# Design review: a minibinder for an Alistipes DUF2867 protein

The surface covered by the binder was a largely helical face of a DUF2867 domain-containing protein from Alistipes, with aliphatic and aromatic side chains flanked by lysines and arginines. The 77-residue minibinder lay across it with two helices and the loop between them. All structures and outcomes here came from computational prediction rather than measurement, and real binding may differ.

Target sequence: MKIHKTDIPPRSLLTPCLPGDYHDCFTYGMTCRRKISPDDLMTAFWTTMPGWLNTLFKLRNALVRPFGLQTDNGDAKQLEKAIRSGRDYRMMSVVGKTDNETVISLDDKHLKAYLSVYAEAREIHLSTLVRYHNRLGFFYFNLIRPFHTLVVKSMFRRIIKAHGL

Starting binder sequence: MEEELKEILAILIQTFLMLQVALKVLDADDDDDDDDDKLFTEEEKEELKRQMRINSPILIVLIIAFYIEIRRQEKKQ

Folding the sequences together gives this model.
Amino acid sequence: MKIHKTDIPPRSLLTPCLPGDYHDCFTYGMTCRRKISPDDLMTAFWTTMPGWLNTLFKLRNALVRPFGLQTDNGDAKQLEKAIRSGRDYRMMSVVGKTDNETVISLDDKHLKAYLSVYAEAREIHLSTLVRYHNRLGFFYFNLIRPFHTLVVKSMFRRIIKAHGL
Amino acid sequence: MEEELKEILAILIQTFLMLQVALKVLDADDDDDDDDDKLFTEEEKEELKRQMRINSPILIVLIIAFYIEIRRQEKKQ
């Protein structure tokens, strides 16, 4: 299974937003032509999280609770419904959809991240574009960048395998 | 002001934990898995580990600095 780094596809809904403050794209080439729902892949990204990622969120919540910060992680099934129906849920918004692409955004007070699944006949592209709202968003994302790369590529591999691709 | 400092401290702690978990995940990927199924080349793994090892001490210093500042703000009250 080979997932490789590429440019964001020229026909992606993210292309008009380029260059952003950060962007990347990972592409998977399929051996056979397949019709893949972008919504299926996008929702799988949130509903098939590995146990180490779930444990991380639980640990984060325990550590920030004494500071009075929000610890509500939301419901993955409600997030899936929102993505499929084009509705907002918490900090997630559906930015746009085409027959081949689903784009969501995750917007908080420090940065806005766009996540795109773009499915073609033989290729699937997973794109990220980030815009910082402030200096904290800039420092945070640059410090966490290697974690972002690990998570996105790991999750992409997982959803590819889960869909028999 | 104090609420903002606490929020930043929480983000720094979260970021540090994310990097430590990521290092463990990358070390687990170092087993003798099938080459065709490897997620990262050895060069990619080493670059990711290098970035995480550089960023982790920076985060520790920032965590300590923000913790001290929060304690100072609480003493003024």

Every mutation was made in the binder and compared with the working design, meaning the best one up to that point.

## 1. A22Y

The A22Y variant was predicted to bind far more weakly than the starting design. A22, in the binder's first helix, had only grazed the target's F147 and L150, and with tyrosine there the complex could not be modelled with confidence. The gap probably had room for a methyl group but not a phenol ring. Alanine was retained.

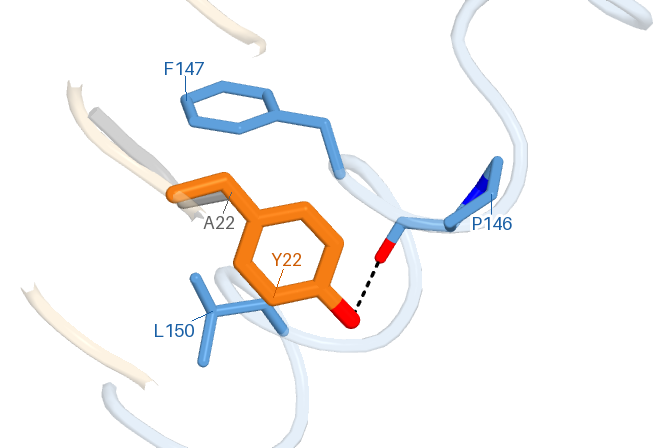
A22Y beside target P146, F147 and L150, with the old side chain gray, the new one orange and target residues blue. Throughout, dashed lines are the polar contacts of just the one model drawn; a bond that most other predictions lack is treated as absent in the text.

## 2. E69K

The predicted binding outcome for E69K was a gain. Neither glutamate nor lysine at this position in the second helix made a lasting contact with the target, so the interface did not explain the result. Reversing the charge may have affected the binder's own helices or its overall electrostatics. This variant became the working design.

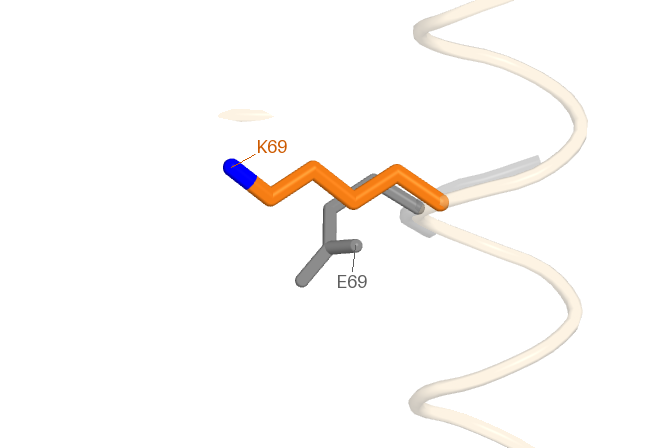
E69K, with no target residue near enough to be drawn.

## 3. M18G

M18G was modelled as unfavorable for binding. From the middle of the first helix, methionine had packed against the target's L56, I144 and F147, whereas glycine only skimmed L56 and F147. Other contacts also went, including the salt bridge from binder D37 to target K161. Glycine likely left a hydrophobic pocket empty and made the helix less stable, and the mutation was dropped.

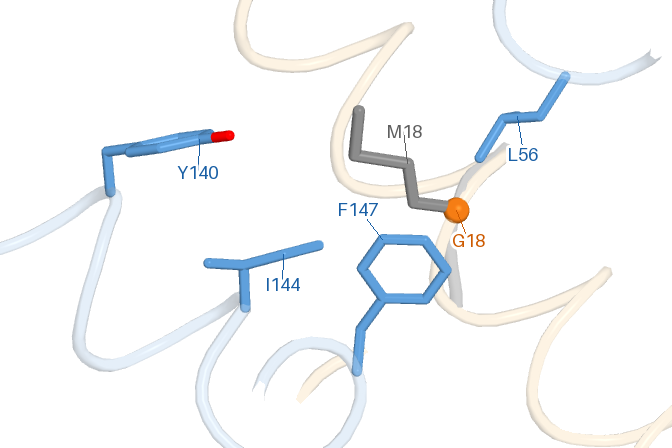
M18G among target L56, Y140, I144 and F147.

## 4. L39E

L39E had no expected effect on affinity. In the binder's loop, leucine had rested on the target's K153, S154 and R157 and made a backbone hydrogen bond to K153. Glutamate lost the K153 contacts but still lay against the other two, adding a hydrogen bond to S154. This polar, basic patch apparently accepted either arrangement. Leucine stayed.

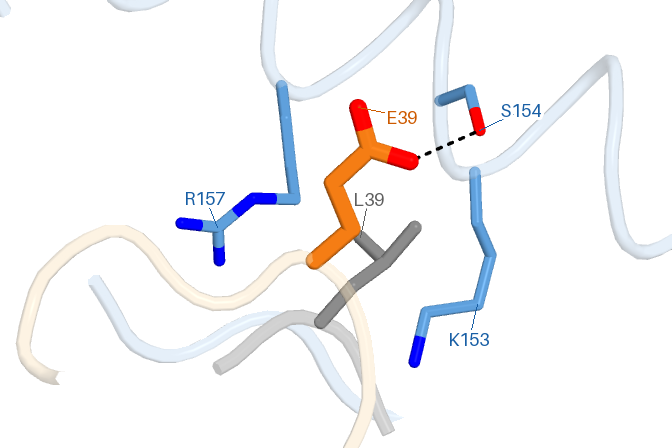
L39E next to target K153, S154 and R157.

## 5. Q51K

Against the working design, the Q51K variant was predicted to bind more weakly. Both side chains packed on the target's P146 from the second helix, although binder L17 lost touch with target L56 elsewhere. The local contacts gave no clear cause; a positive charge may have been unwelcome so near the target's R145. The mutation was not kept.

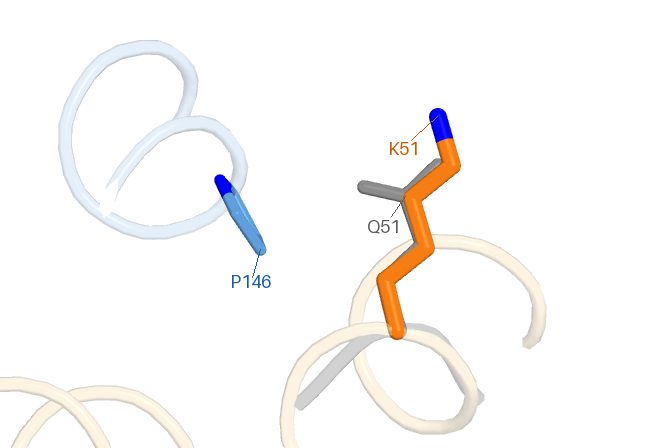
Q51K beside target P146.

## 6. I13M and D37E

For I13M with D37E, the computed outcome was a gain in binding. In the first helix, I13 had packed on the target's F67, and the longer, more flexible methionine reached L63 as well. Binder L17 also picked up target R60. In the loop, E37 reproduced aspartate's backbone hydrogen bond to target R157 and salt bridge to K161. This design alone could not apportion the credit, and both mutations entered the working design.

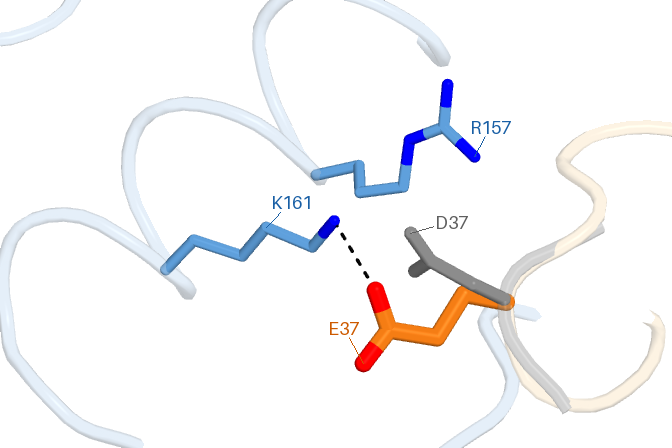
D37E with target R157 and K161.

## 7. L19M

L19M was unfavorable for predicted binding. Leucine, in the first helix, had packed on the target's I144. Methionine kept that contact and added F147, which binder A22 now met too, but binder A10 and L17 came away from target V64 and L63. Leucine's branched shape may have seated the helix better, outweighing methionine's extra reach. The working design kept leucine.

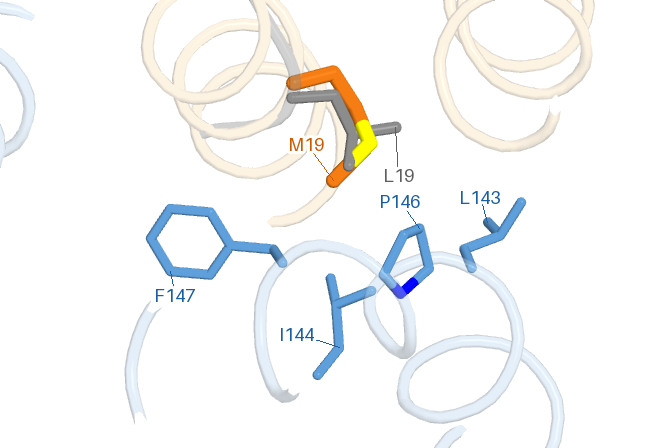
L19M facing target L143, I144, P146 and F147.

## 8. E37D

Restoring aspartate with E37D was expected to leave affinity about the same. Either acid supported the loop's backbone hydrogen bond to target R157 and salt bridge to K161, although binder K6 lost its contact with target F67. Side-chain length seemed unimportant here, which pointed to I13M as the source of the gain in design 6. E37 remained in the working design.

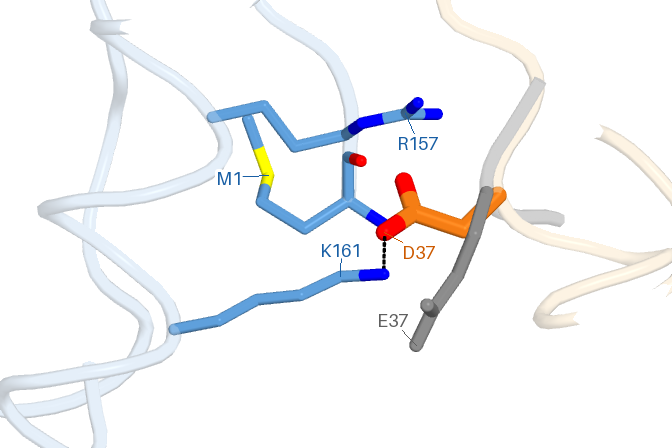
E37D near target M1, R157 and K161.

## 9. I11R

The I11R variant and the working design were predicted to bind about equally. Isoleucine had packed on the target's Y140 from the first helix. Arginine preserved that contact, leaned on H110 and formed a salt bridge with D108. The cost of taking a flexible, charged side chain partly out of water may have cancelled the benefit of the new pairing. The mutation was not adopted.

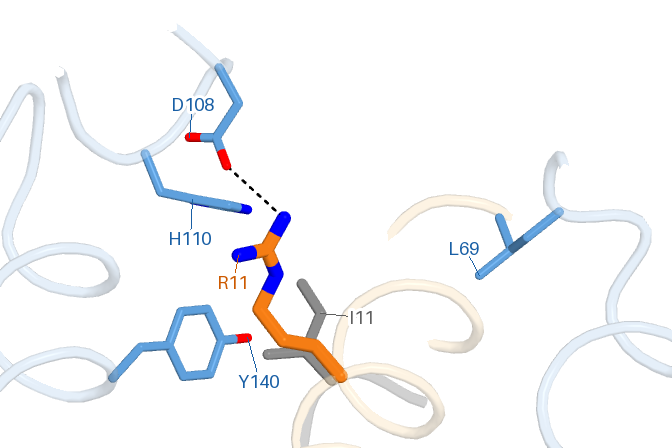
I11R among target L69, D108, H110 and Y140.

## 10. E7D and Q51M

E7D with Q51M produced a loss in modelled binding. Near the start of the first helix, E7 had formed a salt bridge with the target's K109 and packed on its L69; the shorter aspartate held only the bridge. M51 lay on target P146 as glutamine had. The lost packing, aspartate's poorer fit to a helix, or the loss of glutamine's amide could each have contributed. Neither mutation was kept.

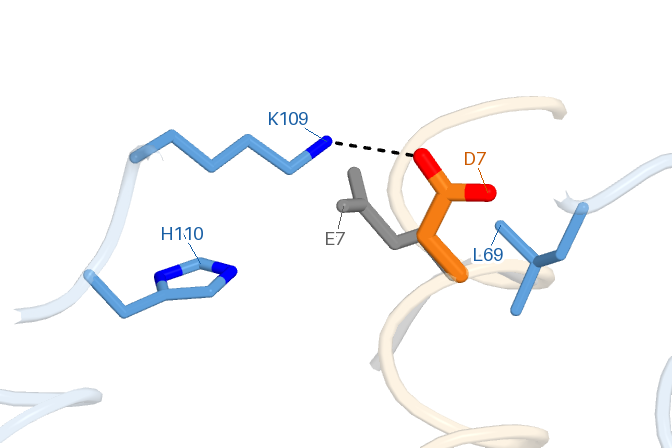
E7D beside target L69, K109 and H110.

## 11. L48N

L48N was predicted to be strongly unfavorable. Leucine had set the second helix against the target's P146 and T149, and the asparagine variant yielded no reliable binding arrangement. A shorter, polar side chain was probably a poor match for the proline ring and threonine methyl group, and may have weakened the helix too. Leucine was retained.

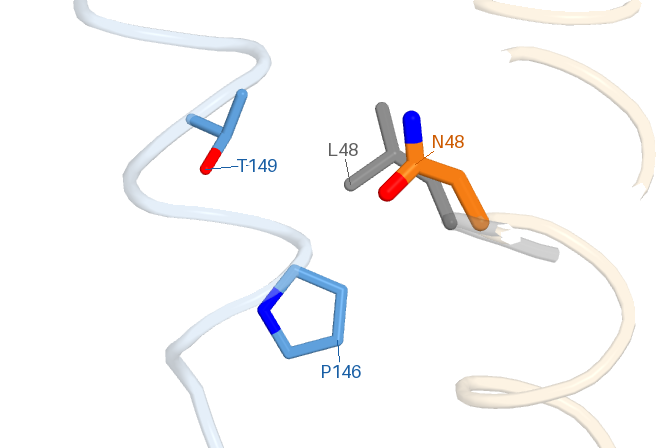
L48N next to target P146 and T149.

## 12. Q51W

The expected effect of Q51W on affinity was highly detrimental. Tryptophan kept glutamine's contact with the target's P146 and extended to L143. New contacts appeared elsewhere, including a salt bridge from binder D29 to target R157, but binder E7 and A10 both left target L69, and A10 also left F67. The bulky ring may have tilted the binder, lifting the start of its first helix. The mutation was discarded.

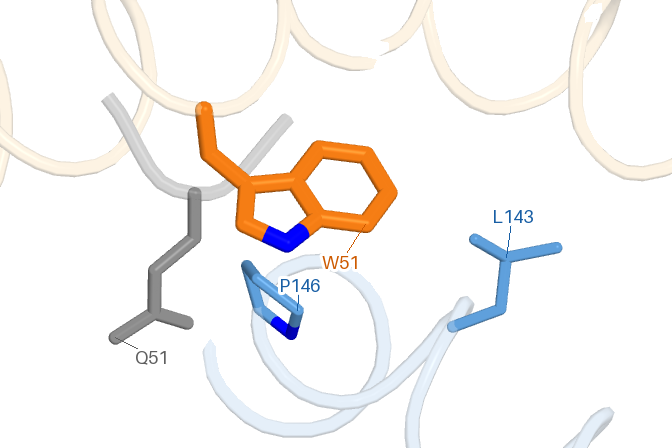
Q51W against target L143 and P146.

## 13. L19A

Compared with the working design, the L19A variant was predicted to bind much more weakly. Alanine lost leucine's contact with the target's I144 and found no stable replacement. Binder Q14 gained a hydrogen bond to target Y140, among other additions, but binder E7, A10 and L48 lost target L69, F67 and T149, respectively. Taken with L19M, this suggested that leucine's size and shape helped position both helices. It was left in place.

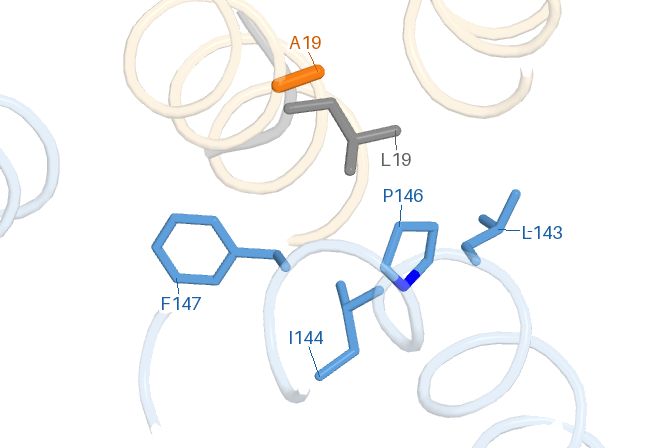
L19A facing target L143, I144, P146 and F147.

## 14. L48W

The computed binding outcome for L48W was a large loss. Tryptophan stayed on the target's P146 but exchanged leucine's T149 contact for F147. The first helix gained some contacts, yet binder E7 and A10 lost target L69 and F67 just as they had with Q51W. Since asparagine had also fared badly, this site seemed to require moderate size as well as hydrophobicity. L48 stayed.

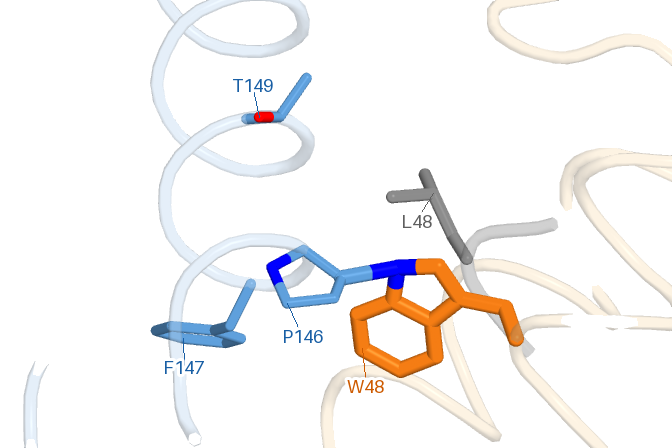
L48W beside target P146, F147 and T149.

## 15. V25G and F40I

Together, V25G and F40I were very unfavorable for predicted binding. V25, in the first helix, had packed on the target's W52 and L150, while F40 reached from the loop onto L150 and K153. The variant could not be placed confidently on the target. Shrinking both side chains probably stripped the cover from target L150, though their separate effects were unknown. Both mutations were dropped.

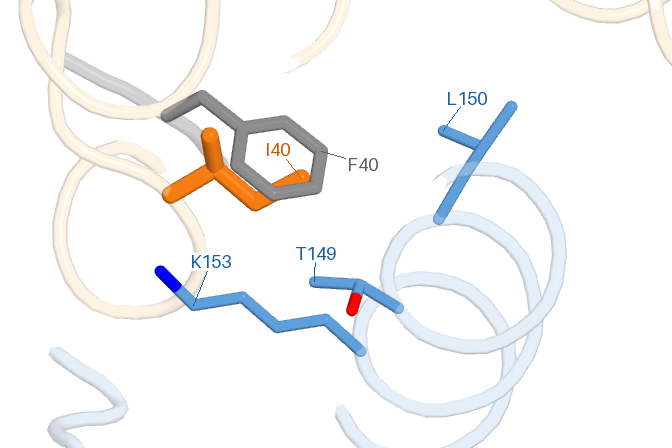
F40I near target T149, L150 and K153, with the variant laid onto the earlier design's pose.

## 16. L12F

L12F was expected to benefit affinity. Leucine at this position in the first helix had made no consistent target contact, whereas phenylalanine packed on the target's L136. Binder T15 and I58 also gained target L143, while binder L19 eased off I144. The larger ring plausibly filled unused space and extended the hydrophobic interface. This variant became the working design.

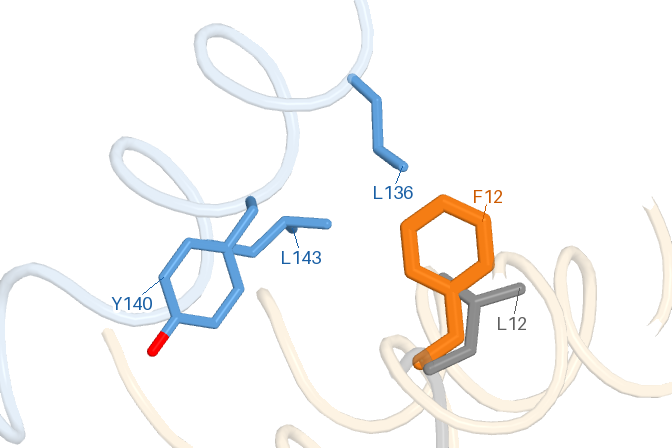
L12F with target L136, Y140 and L143.

## 17. Q14E and L19M

The variant carrying Q14E and L19M was predicted to bind more weakly than the working design. In the first helix, E14 replaced glutamine's hydrogen bond to the target's R60 with a salt bridge. M19 packed on target F147, which leucine had only brushed. However, binder A10, T15 and L17 lost target L69, L143 and R60, respectively. L19M had already been unfavorable alone in an earlier background, so the loss could not be pinned on Q14E. Neither was carried forward.

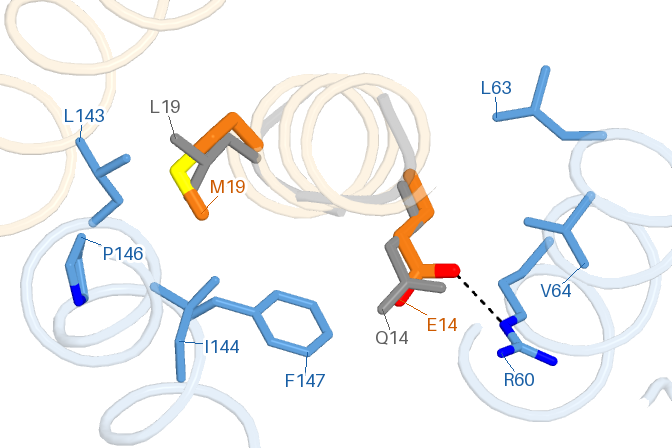
Q14E and L19M with target R60, L63, V64, L143, I144, P146 and F147.

## 18. E42K and Q51E

For E42K with Q51E, the predicted binding outcome was a wash. Both sat in the second helix, where position 42 had no persistent target contact before or after. E51 kept glutamine's packing on the target's P146 and added a salt bridge to R145. An acid therefore looked compatible with this site, although the two mutations could have offset each other. The working design was unchanged.

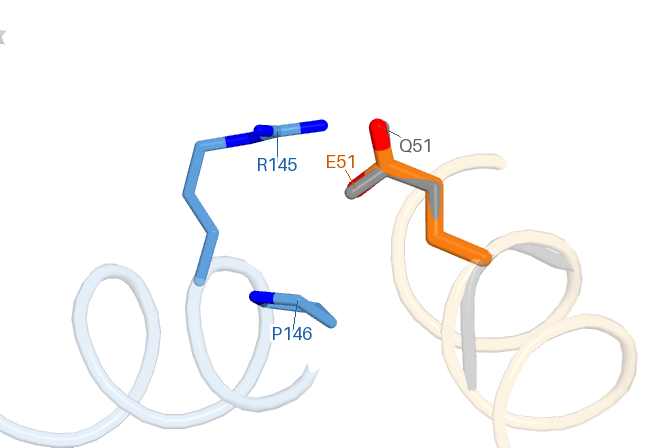
Q51E beside target R145 and P146.

## The final design and what the predictions favored

The best design overall was design 16, carrying L12F, I13M, D37E and E69K. It was predicted to bind far better than the start, with a confidently modelled interface.

Final binder sequence: MEEELKEILAIFMQTFLMLQVALKVLDADDDDDDDDEKLFTEEEKEELKRQMRINSPILIVLIIAFYIKIRRQEKKQ

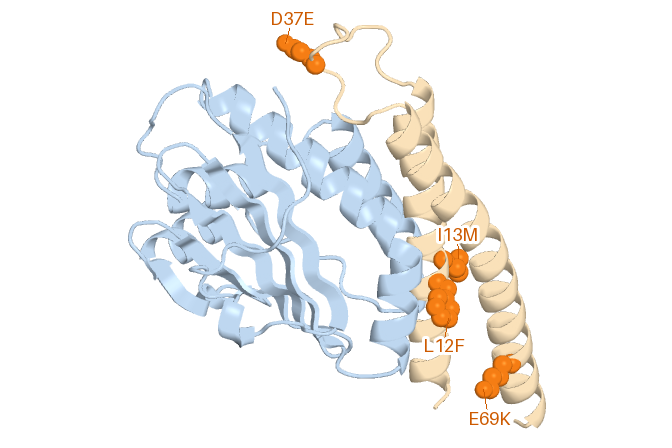
The whole final complex, with the target pale blue, the binder pale orange and side chains that differ from the start as orange spheres.

The predictions favored a first helix with closely fitted hydrophobic side chains. Binder F12 covered target L136, M13 spanned L63 and F67, L17 lay along L56, L59, R60 and L63, and M18 filled the space between L56, I144 and F147. Leucine was preferred at binder position 19, and alanine over tyrosine at 22. Binder V25 and F40, tested only together, covered target L150.

On the second helix, the predictions favored leucine at 48, against target P146 and T149, and a polar, non-basic residue at 51: glutamine or possibly glutamate. Lysine at binder position 69 helped without a direct contact.

Polar anchors in the final model joined binder E7 to target K109, Q14 to R60, E44 to K153 and N55 to the backbone of L143. Binder positions 11, 37 and 39 tolerated the substitutions tried, but no design that added a salt bridge improved predicted binding.

The predictions argued against large rings at binder positions 22, 48 and 51, against smaller residues at 18, 19 and 48, and against shrinking 25 and 40 together. They favored extra hydrophobic reach where there was room for it, provided the rest of the binder stayed seated.